The target was a ketosteroid isomerase-like protein from Tumebacillus.

Target sequence: MNKTLIAELNLFLKRYEDATNSHDFAQVAELIAEDAIYWFTDSSCEGIAAIRAYFDQGWATVKEEVYSIRGVRWIAQSDTVSTCTYEFYWQGYIEGVLCEGGGRGTNVLVKQGGRWQIIHEHLSIEQK

Starting binder sequence: REERLRRLRQELLFAVARRQGIDTDNFDPRSARFQRVYKLTKEISPRYVDLPDGLSRAYEEVLRALQ

A model of the two together, with the target as the first chain:
């Protein structure tokens, strides 16, 4: 267990959470690999352009969206590749109605040129 | 008039989403299914607010488009 590495990875996820909540994809893009693959409920986004379109569409649909990550577990980690699972939660306004949701996420990160970047994210809706 | 249209679209969106099996208490707003419903409800003609059965007619129009 490398406490310094885990602290670094948790800071990365905090930066990702903050970038997501900026509602500005330029900030999110700094944390995502150019050829990353994101899997969502019924969509697959391959490459940063597709991921941008997905994020922008969501922010256009959900006004004042707040996104949070908790329960992070680093299930595999090294100096260059790391994988985590977590719970996510969102809330915001859709057509003036306060809505919310959440589920589980899995992210795969690689460190290139001294920087961690997401190469894969998979989100699933939590079943009741 | 503008507030009535907003309320019509709001009621329409969530009624159709639930009809399509979306759990509106916990859903993915970025899913293709929800986004299609969202787009169709935004595109509904504003004239429906002026009709006595406008909500019902708009609802049937969106359901038909989803088939």
């Amino acid at each position: 267990m490398n406490k310094t590495l885990i602290a670094e990875l948790n800071l990365f996820l905090k930066r990702y959470e903050d970038a997501t909540n900026s509602h500005d994809f330029a900030q999110v893009a700094e944390l995502i690999a150019e050829d990353a693959i994101y899997w969502f409920t019924d969509s697959s986004c391959e490459g940063i352009a597709a991921i941008r379109a997905y994020f922008d569409q969501g922010w256009a649909t959900v006004k004042e969206e707040v996104y949070s990550i908790r329960g992070v577990r680093w299930i595999a980690q090294s100096d260059t590749v790391s994988t985590c699972t977590y719970e996510f939660y969102w809330q915001g306004y859709i057509e003036g109605v306060l809505c919310e949701g959440g589920g589980r996420g899995t992210n795969v990160l690689v460190k290139q040129g001294g920087r961690w970047q997401i190469i894969h994210e998979h989100l699933s809706i939590e079943q009741k | 008039r503008e507030e009535r249209l907003r309320r019509l679209r709001q009621e329409l969106l969530f009624a159709v989403a639930r009809r399509q099996g979306i759990d509106t208490d916990n859903f993915d707003p970025r899913s293709a299914r929800f986004q299609r419903v969202y787009k169709l409800t935004k595109e509904i003609s504003p004239r429906y607010v002026d009709l006595p059965d406008g909500l019902s007619r708009a609802y049937e129009e969106v359901l038909r488009a989803l088939q």

Nothing was tested at the bench; all structures and effects on binding were predicted by a model.

## Trial 1

Gln10Arg/Phe14Tyr/Asn26Gly was inferior to the starting sequence by the score. In the binder's first helix, Arg10 preserved glutamine's contacts, while Tyr14 traded packing on target Ile94 and Cys99 for a hydrogen bond to the Ile94 backbone. In the binder's loop, Gly26 replaced asparagine's hydrogen bonds to the backbone of target Gly102 and Glu126 with a main-chain bond to Glu100. Either exchange could have been costly.

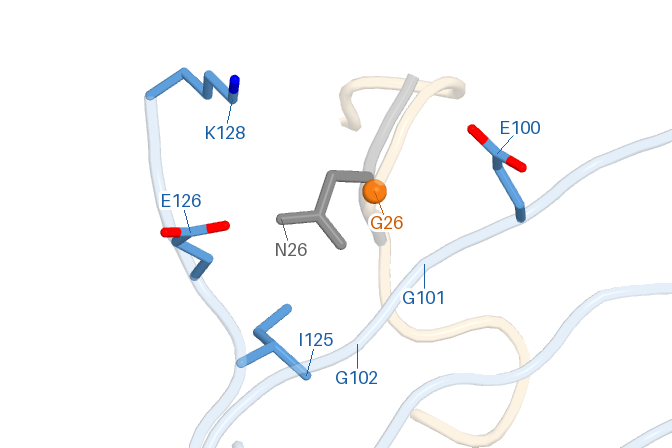
Asn26Gly near target Glu100, Gly102 and Glu126, with the old side chain gray, the new one orange and target residues blue. In every panel, a dashed line is a polar contact in that particular model; the description keeps to bonds found in a majority of the models.

## Trial 2

By the score, Phe14Tyr/Asp25Glu/Ala32Val was far inferior. Tyr14 again stopped packing on target Ile94, and binder Phe27 lost its hold on target Cys99 and its backbone bond to Trp90. Glu25 remained peripheral, and Val32, in the second helix, added packing on target Asp42. Disturbance of the hydrophobic contacts seemed the likeliest cost.

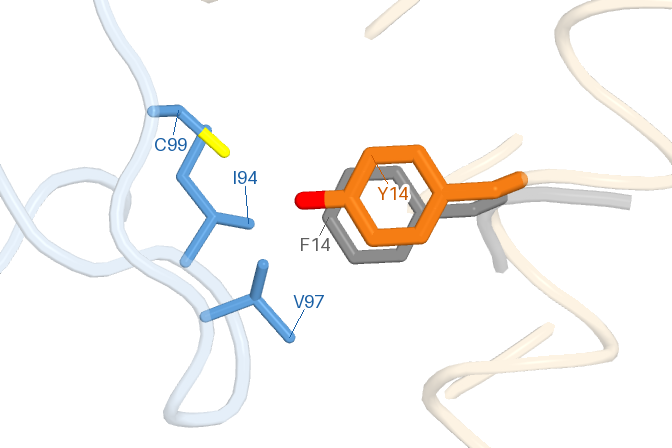
Phe14Tyr beside target Ile94, Val97 and Cys99.

## Trial 3

Pro29Trp/Arg30His/Arg33His proved far inferior by the score and could not be placed reliably on the target. Binder Pro29 had rested on target Val62 and Trp90, Arg30 had formed a salt bridge with target Glu65, and the Arg33 backbone had bonded to target Asp42. Tryptophan may have been too bulky for proline's place, though it was not tried alone.

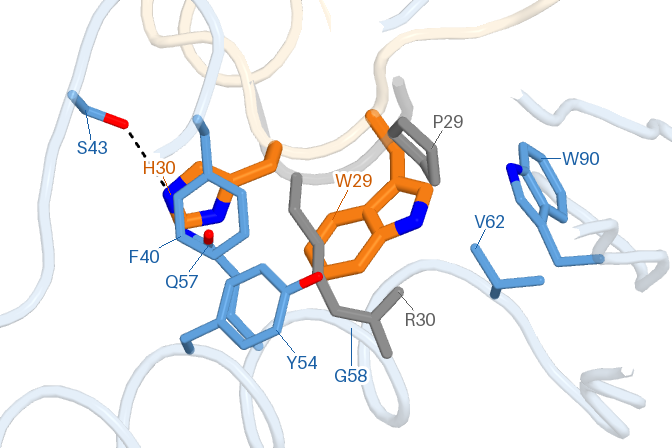
Arg30His and Pro29Trp near target Tyr54, Val62 and Trp90.

## Trial 4

Ala32Lys was superior by the score and became the parent sequence. Lysine kept the backbone hydrogen bond to target Asp42 and added packing on Asp42 and Ser43. Nearby, binder Asp28 gained a hydrogen bond to target Tyr54, and binder Ser31 met target Thr41. The longer, positive side chain plausibly suited this acidic loop, although no salt bridge appeared.

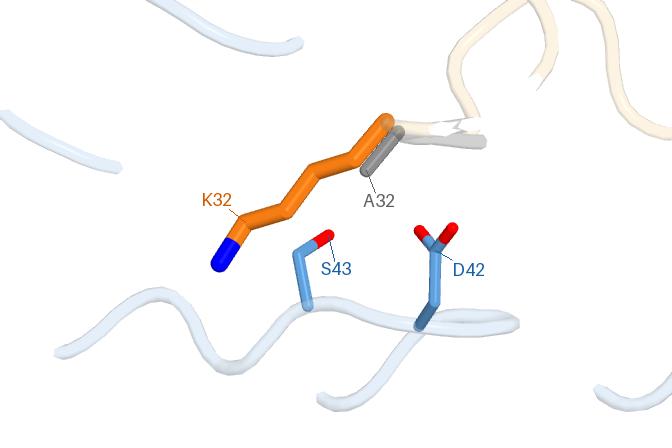
Ala32Lys beside target Asp42 and Ser43.

## Trial 5

Gln10Tyr/Asp23Ser/Lys32Ala fell far below the parent sequence by the score. Tyr10 still packed on target Val97 but lacked glutamine's hydrogen bond to the Glu95 backbone, and neighboring binder Leu13 and Phe14 lost some packing. Ser23 gave up only a marginal contact. Returning to Ala32 removed the packing on target Asp42 and Ser43, which probably contributed.

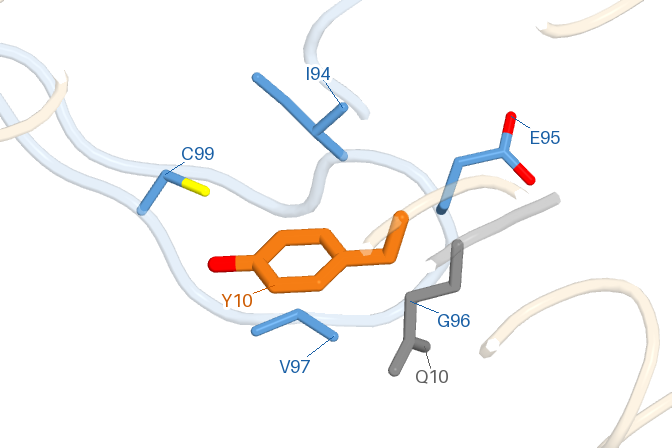
Gln10Tyr near target Glu95, Gly96 and Val97.

## Trial 6

The score placed Asp25Asn/Phe27Met/Gln35Glu as inferior. Asn25 stayed at the fringe. Met27 retained packing on target Cys99, but not the ring's packing on Trp90 and Ile94. In the second helix, Glu35 lost the hydrogen bond to target Thr61, perhaps because glutamate lacks glutamine's amide donor.

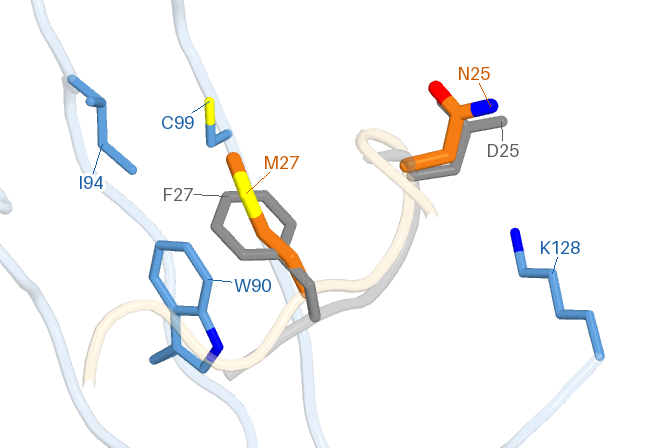
Phe27Met and Asp25Asn with target Trp90, Ile94, Cys99 and Lys128.

## Trial 7

Leu13Phe alone was far inferior by the score. Leucine had packed on target Glu95, whereas phenylalanine found no lasting contact. Glu95 also switched its salt bridge from binder Lys42 to binder Arg9. The rigid ring apparently fitted poorly against this target loop.

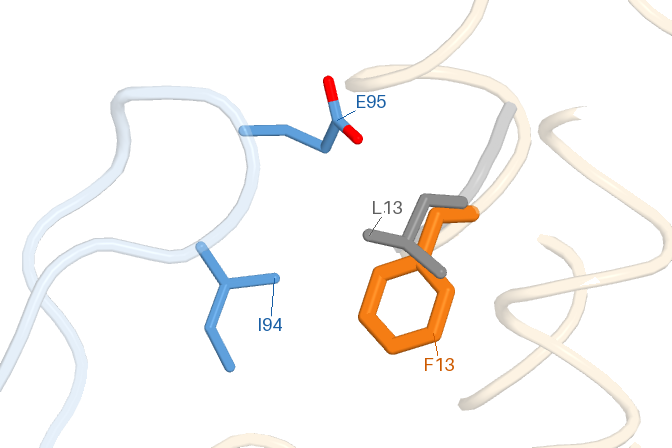
Leu13Phe near target Ile94 and Glu95.

## Trial 8

With Arg6Ala/Pro46Glu, the design was superior by the score, and both substitutions entered the parent sequence. Neither position contacted the target steadily, before or after. Binder Lys39 gained a hydrogen bond to target Gln57, while binder Lys42 lost its salt bridge to target Glu95. These contacts did not clearly explain the gain; removing a proline may have steadied the second helix.

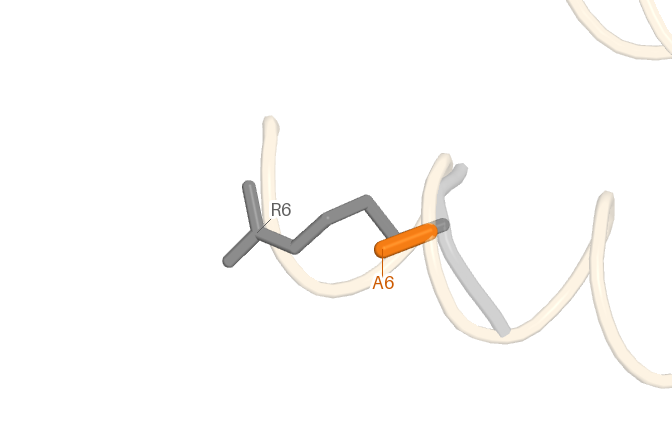
Arg6Ala, with no target residue close enough to be drawn.

## Trial 9

Leu13Met was inferior by the score. Methionine kept the packing on target Glu95 and also reached Ile94, but binder Phe14 lost its own contact with Ile94, and binder Asn26 its bond to target Glu126. The longer chain may have displaced its neighbor instead of adding useful packing.

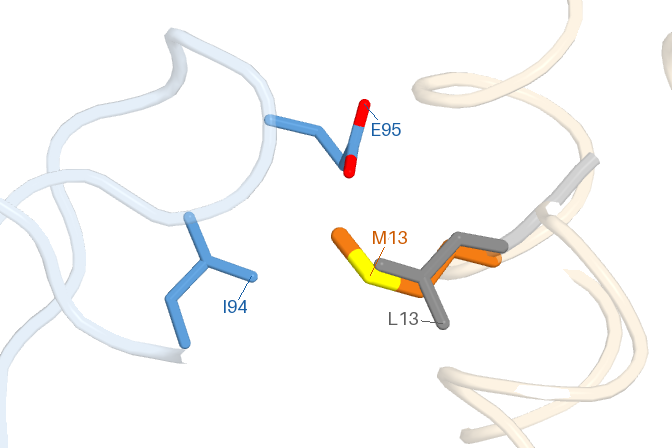
Leu13Met beside target Ile94 and Glu95.

## Trial 10

By the score, Asn26Ala/Arg30Gly left the design far inferior. Ala26 could not make asparagine's side-chain hydrogen bonds to target Gly102 and Glu126. Gly30 retained a backbone bond to target Tyr54 but gave up packing on Tyr54 and Gly58 and the Glu65 salt bridge. The loop thus lost two sets of contacts with nothing in return.

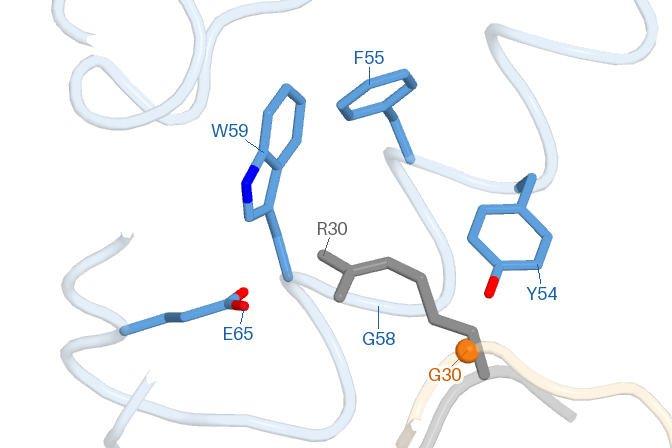
Arg30Gly near target Tyr54, Gly58 and Glu65.

## Trial 11

Asp25Tyr/Asn26Tyr/Arg30His also came out far inferior by the score. Tyr25 only grazed target Glu100, Tyr26 swapped hydrogen bonds for packing on target Glu126 and Lys128, and His30 scarcely reached target Tyr54. The binder shifted, losing contacts with target Thr41 and Asp42, which suggested that the loop could not accommodate these rings together.

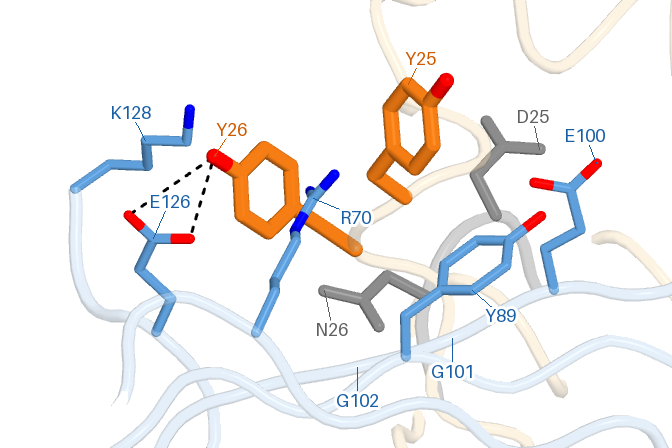
Asn26Tyr and Asp25Tyr near target Glu100, Glu126 and Lys128.

## Trial 12

Leu13Asp/Phe14Leu was far inferior by the score, with no dependable binding mode predicted. Aspartate put a negative charge where leucine had touched target Glu95, and Leu14 removed the ring that had spanned target Ile94, Val97 and Cys99. Repulsion and reduced hydrophobic packing were both plausible causes.

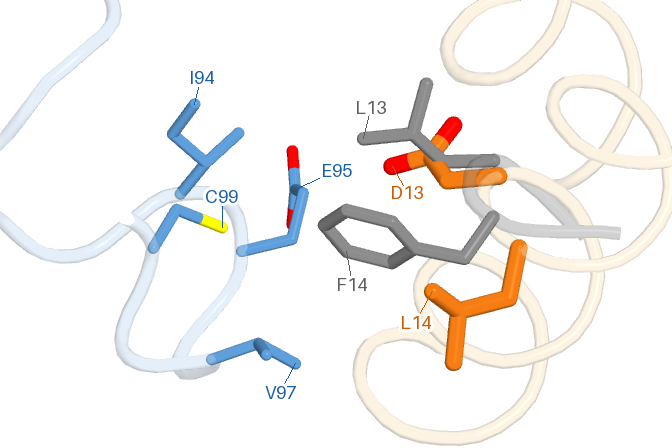
Phe14Leu and Leu13Asp, laid onto the parent's pose, near target Ile94, Glu95, Val97 and Cys99.

## Trial 13

On its own, Phe14Tyr was inferior by the score. The ring stayed on target Val97 and Cys99, but a backbone hydrogen bond replaced its packing on Ile94. As in both earlier Tyr14 variants, binder Phe27 lost its backbone bond to target Trp90. This nonpolar patch appeared to prefer a ring without a hydroxyl.

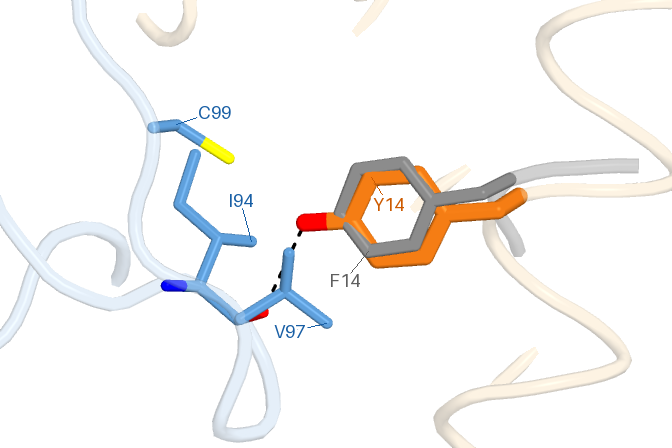
Phe14Tyr against target Ile94, Val97 and Cys99.

## Trial 14

Phe27Pro/Arg30Gly/Lys42Arg was superior by the score and was carried forward as the parent sequence. Pro27 kept packing on target Trp90 and Cys99 but lost the backbone bond and the Ile94 contact, which binder Pro29 took over. Gly30 surrendered the salt bridge to target Glu65. In the second helix, binder Arg42 packed on target Glu95 and formed a salt bridge that lysine had no longer made.

That bridge, or a loop stiffened by proline, may have outweighed the losses, but no substitution was isolated. Since Gly30 had also appeared in trial 10, its effect evidently had to be judged alongside its partners.

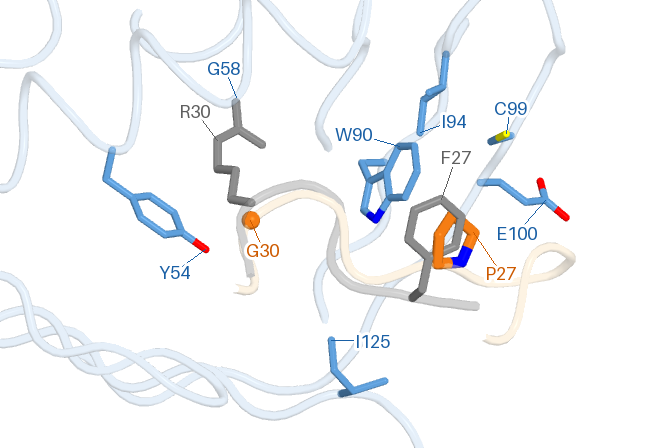
Phe27Pro and Arg30Gly near target Tyr54, Gly58, Trp90, Ile94 and Cys99.

## Trial 15

The score for Asn26Leu/Ser31Tyr/Phe34Tyr was far inferior, and the binder's placement became uncertain. Binder Asn26 and Ser31 now only brushed the target, so their lost contacts explained little. Added bulk in the loop may have interfered, as may a hydroxyl where binder Phe34 had packed on target Ile94.

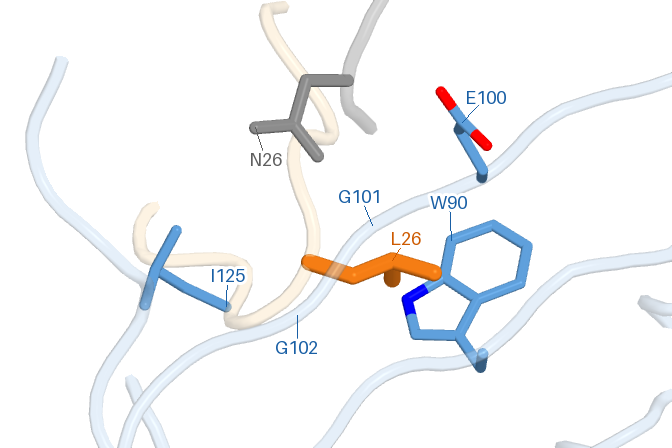
Asn26Leu, laid onto the parent's pose, near target Glu100, Gly101 and Gly102.

## Trial 16

Phe14His/Asp28Met ranked far inferior by the score. The smaller, more polar His14 lost all of phenylalanine's packing on target Ile94, Val97 and Cys99. Met28 still touched target Ile125 but lacked aspartate's hydrogen bond to Thr41. Each substitution appeared to mismatch the polarity of its site.

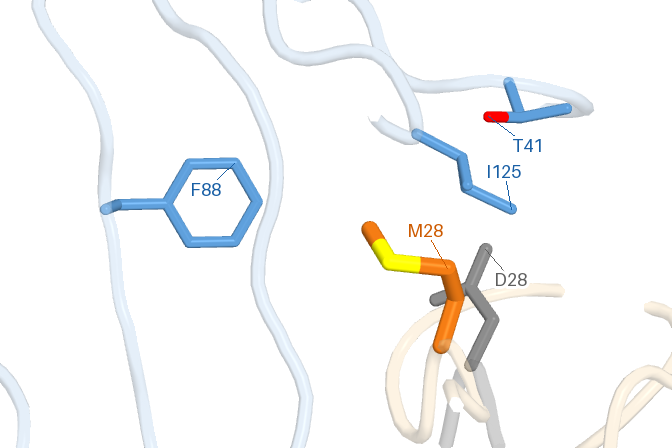
Asp28Met near target Thr41, Phe88 and Ile125.

## Trial 17

Ser31His/Tyr38Arg/Arg42His was far inferior by the score and yielded no trustworthy complex. Binder Ser31 had been marginal, but Tyr38 had packed on target Thr61 and Glu95, and Arg42 had paired with Glu95. Losing the ring and substituting a shorter, mostly neutral histidine at position 42 probably undermined the second helix's hold.

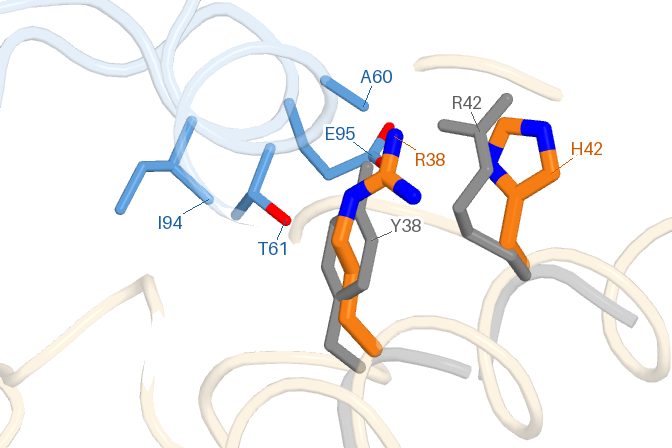
Tyr38Arg and Arg42His near target Thr61, Ile94 and Glu95.

## Final design and target preferences

The best design, from trial 14, carried Arg6Ala/Phe27Pro/Arg30Gly/Ala32Lys/Lys42Arg/Pro46Glu. It was far superior to the start by the score, and its interface was predicted with confidence.

Final binder sequence: REERLARLRQELLFAVARRQGIDTDNPDPGSKRFQRVYKLTREISERYVDLPDGLSRAYEEVLRALQ

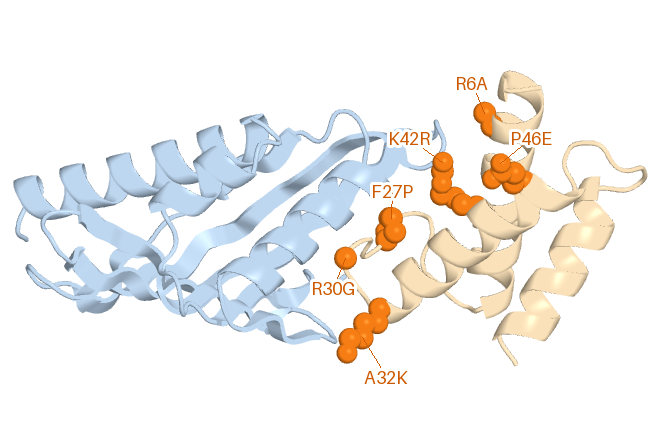
The final complex, with the target pale blue, the binder pale orange and side chains that differ from the start as orange spheres.

The predictions favored nonpolar cover over target Trp90, Ile94, Val97 and Cys99, supplied by binder Phe14, Pro27, Pro29 and Phe34. Around target Glu95 they favored a hydrogen-bond donor at binder position 10, leucine at 13, an aromatic ring at 38 and a long positive side chain at 42. Binder Lys32 suited target Asp42 and Ser43, while binder Asp28 and Gln35 provided hydrogen-bonding partners for target Thr41 and Thr61.

Single substitutions supported Lys32 and argued against phenylalanine or methionine at 13 and tyrosine at 14. Combined substitutions, less conclusively, disfavored negative charge beside target Glu95, new bulky rings in the binder's loop, and removing the side-chain hydrogen bonds at binder positions 10, 28 and 35.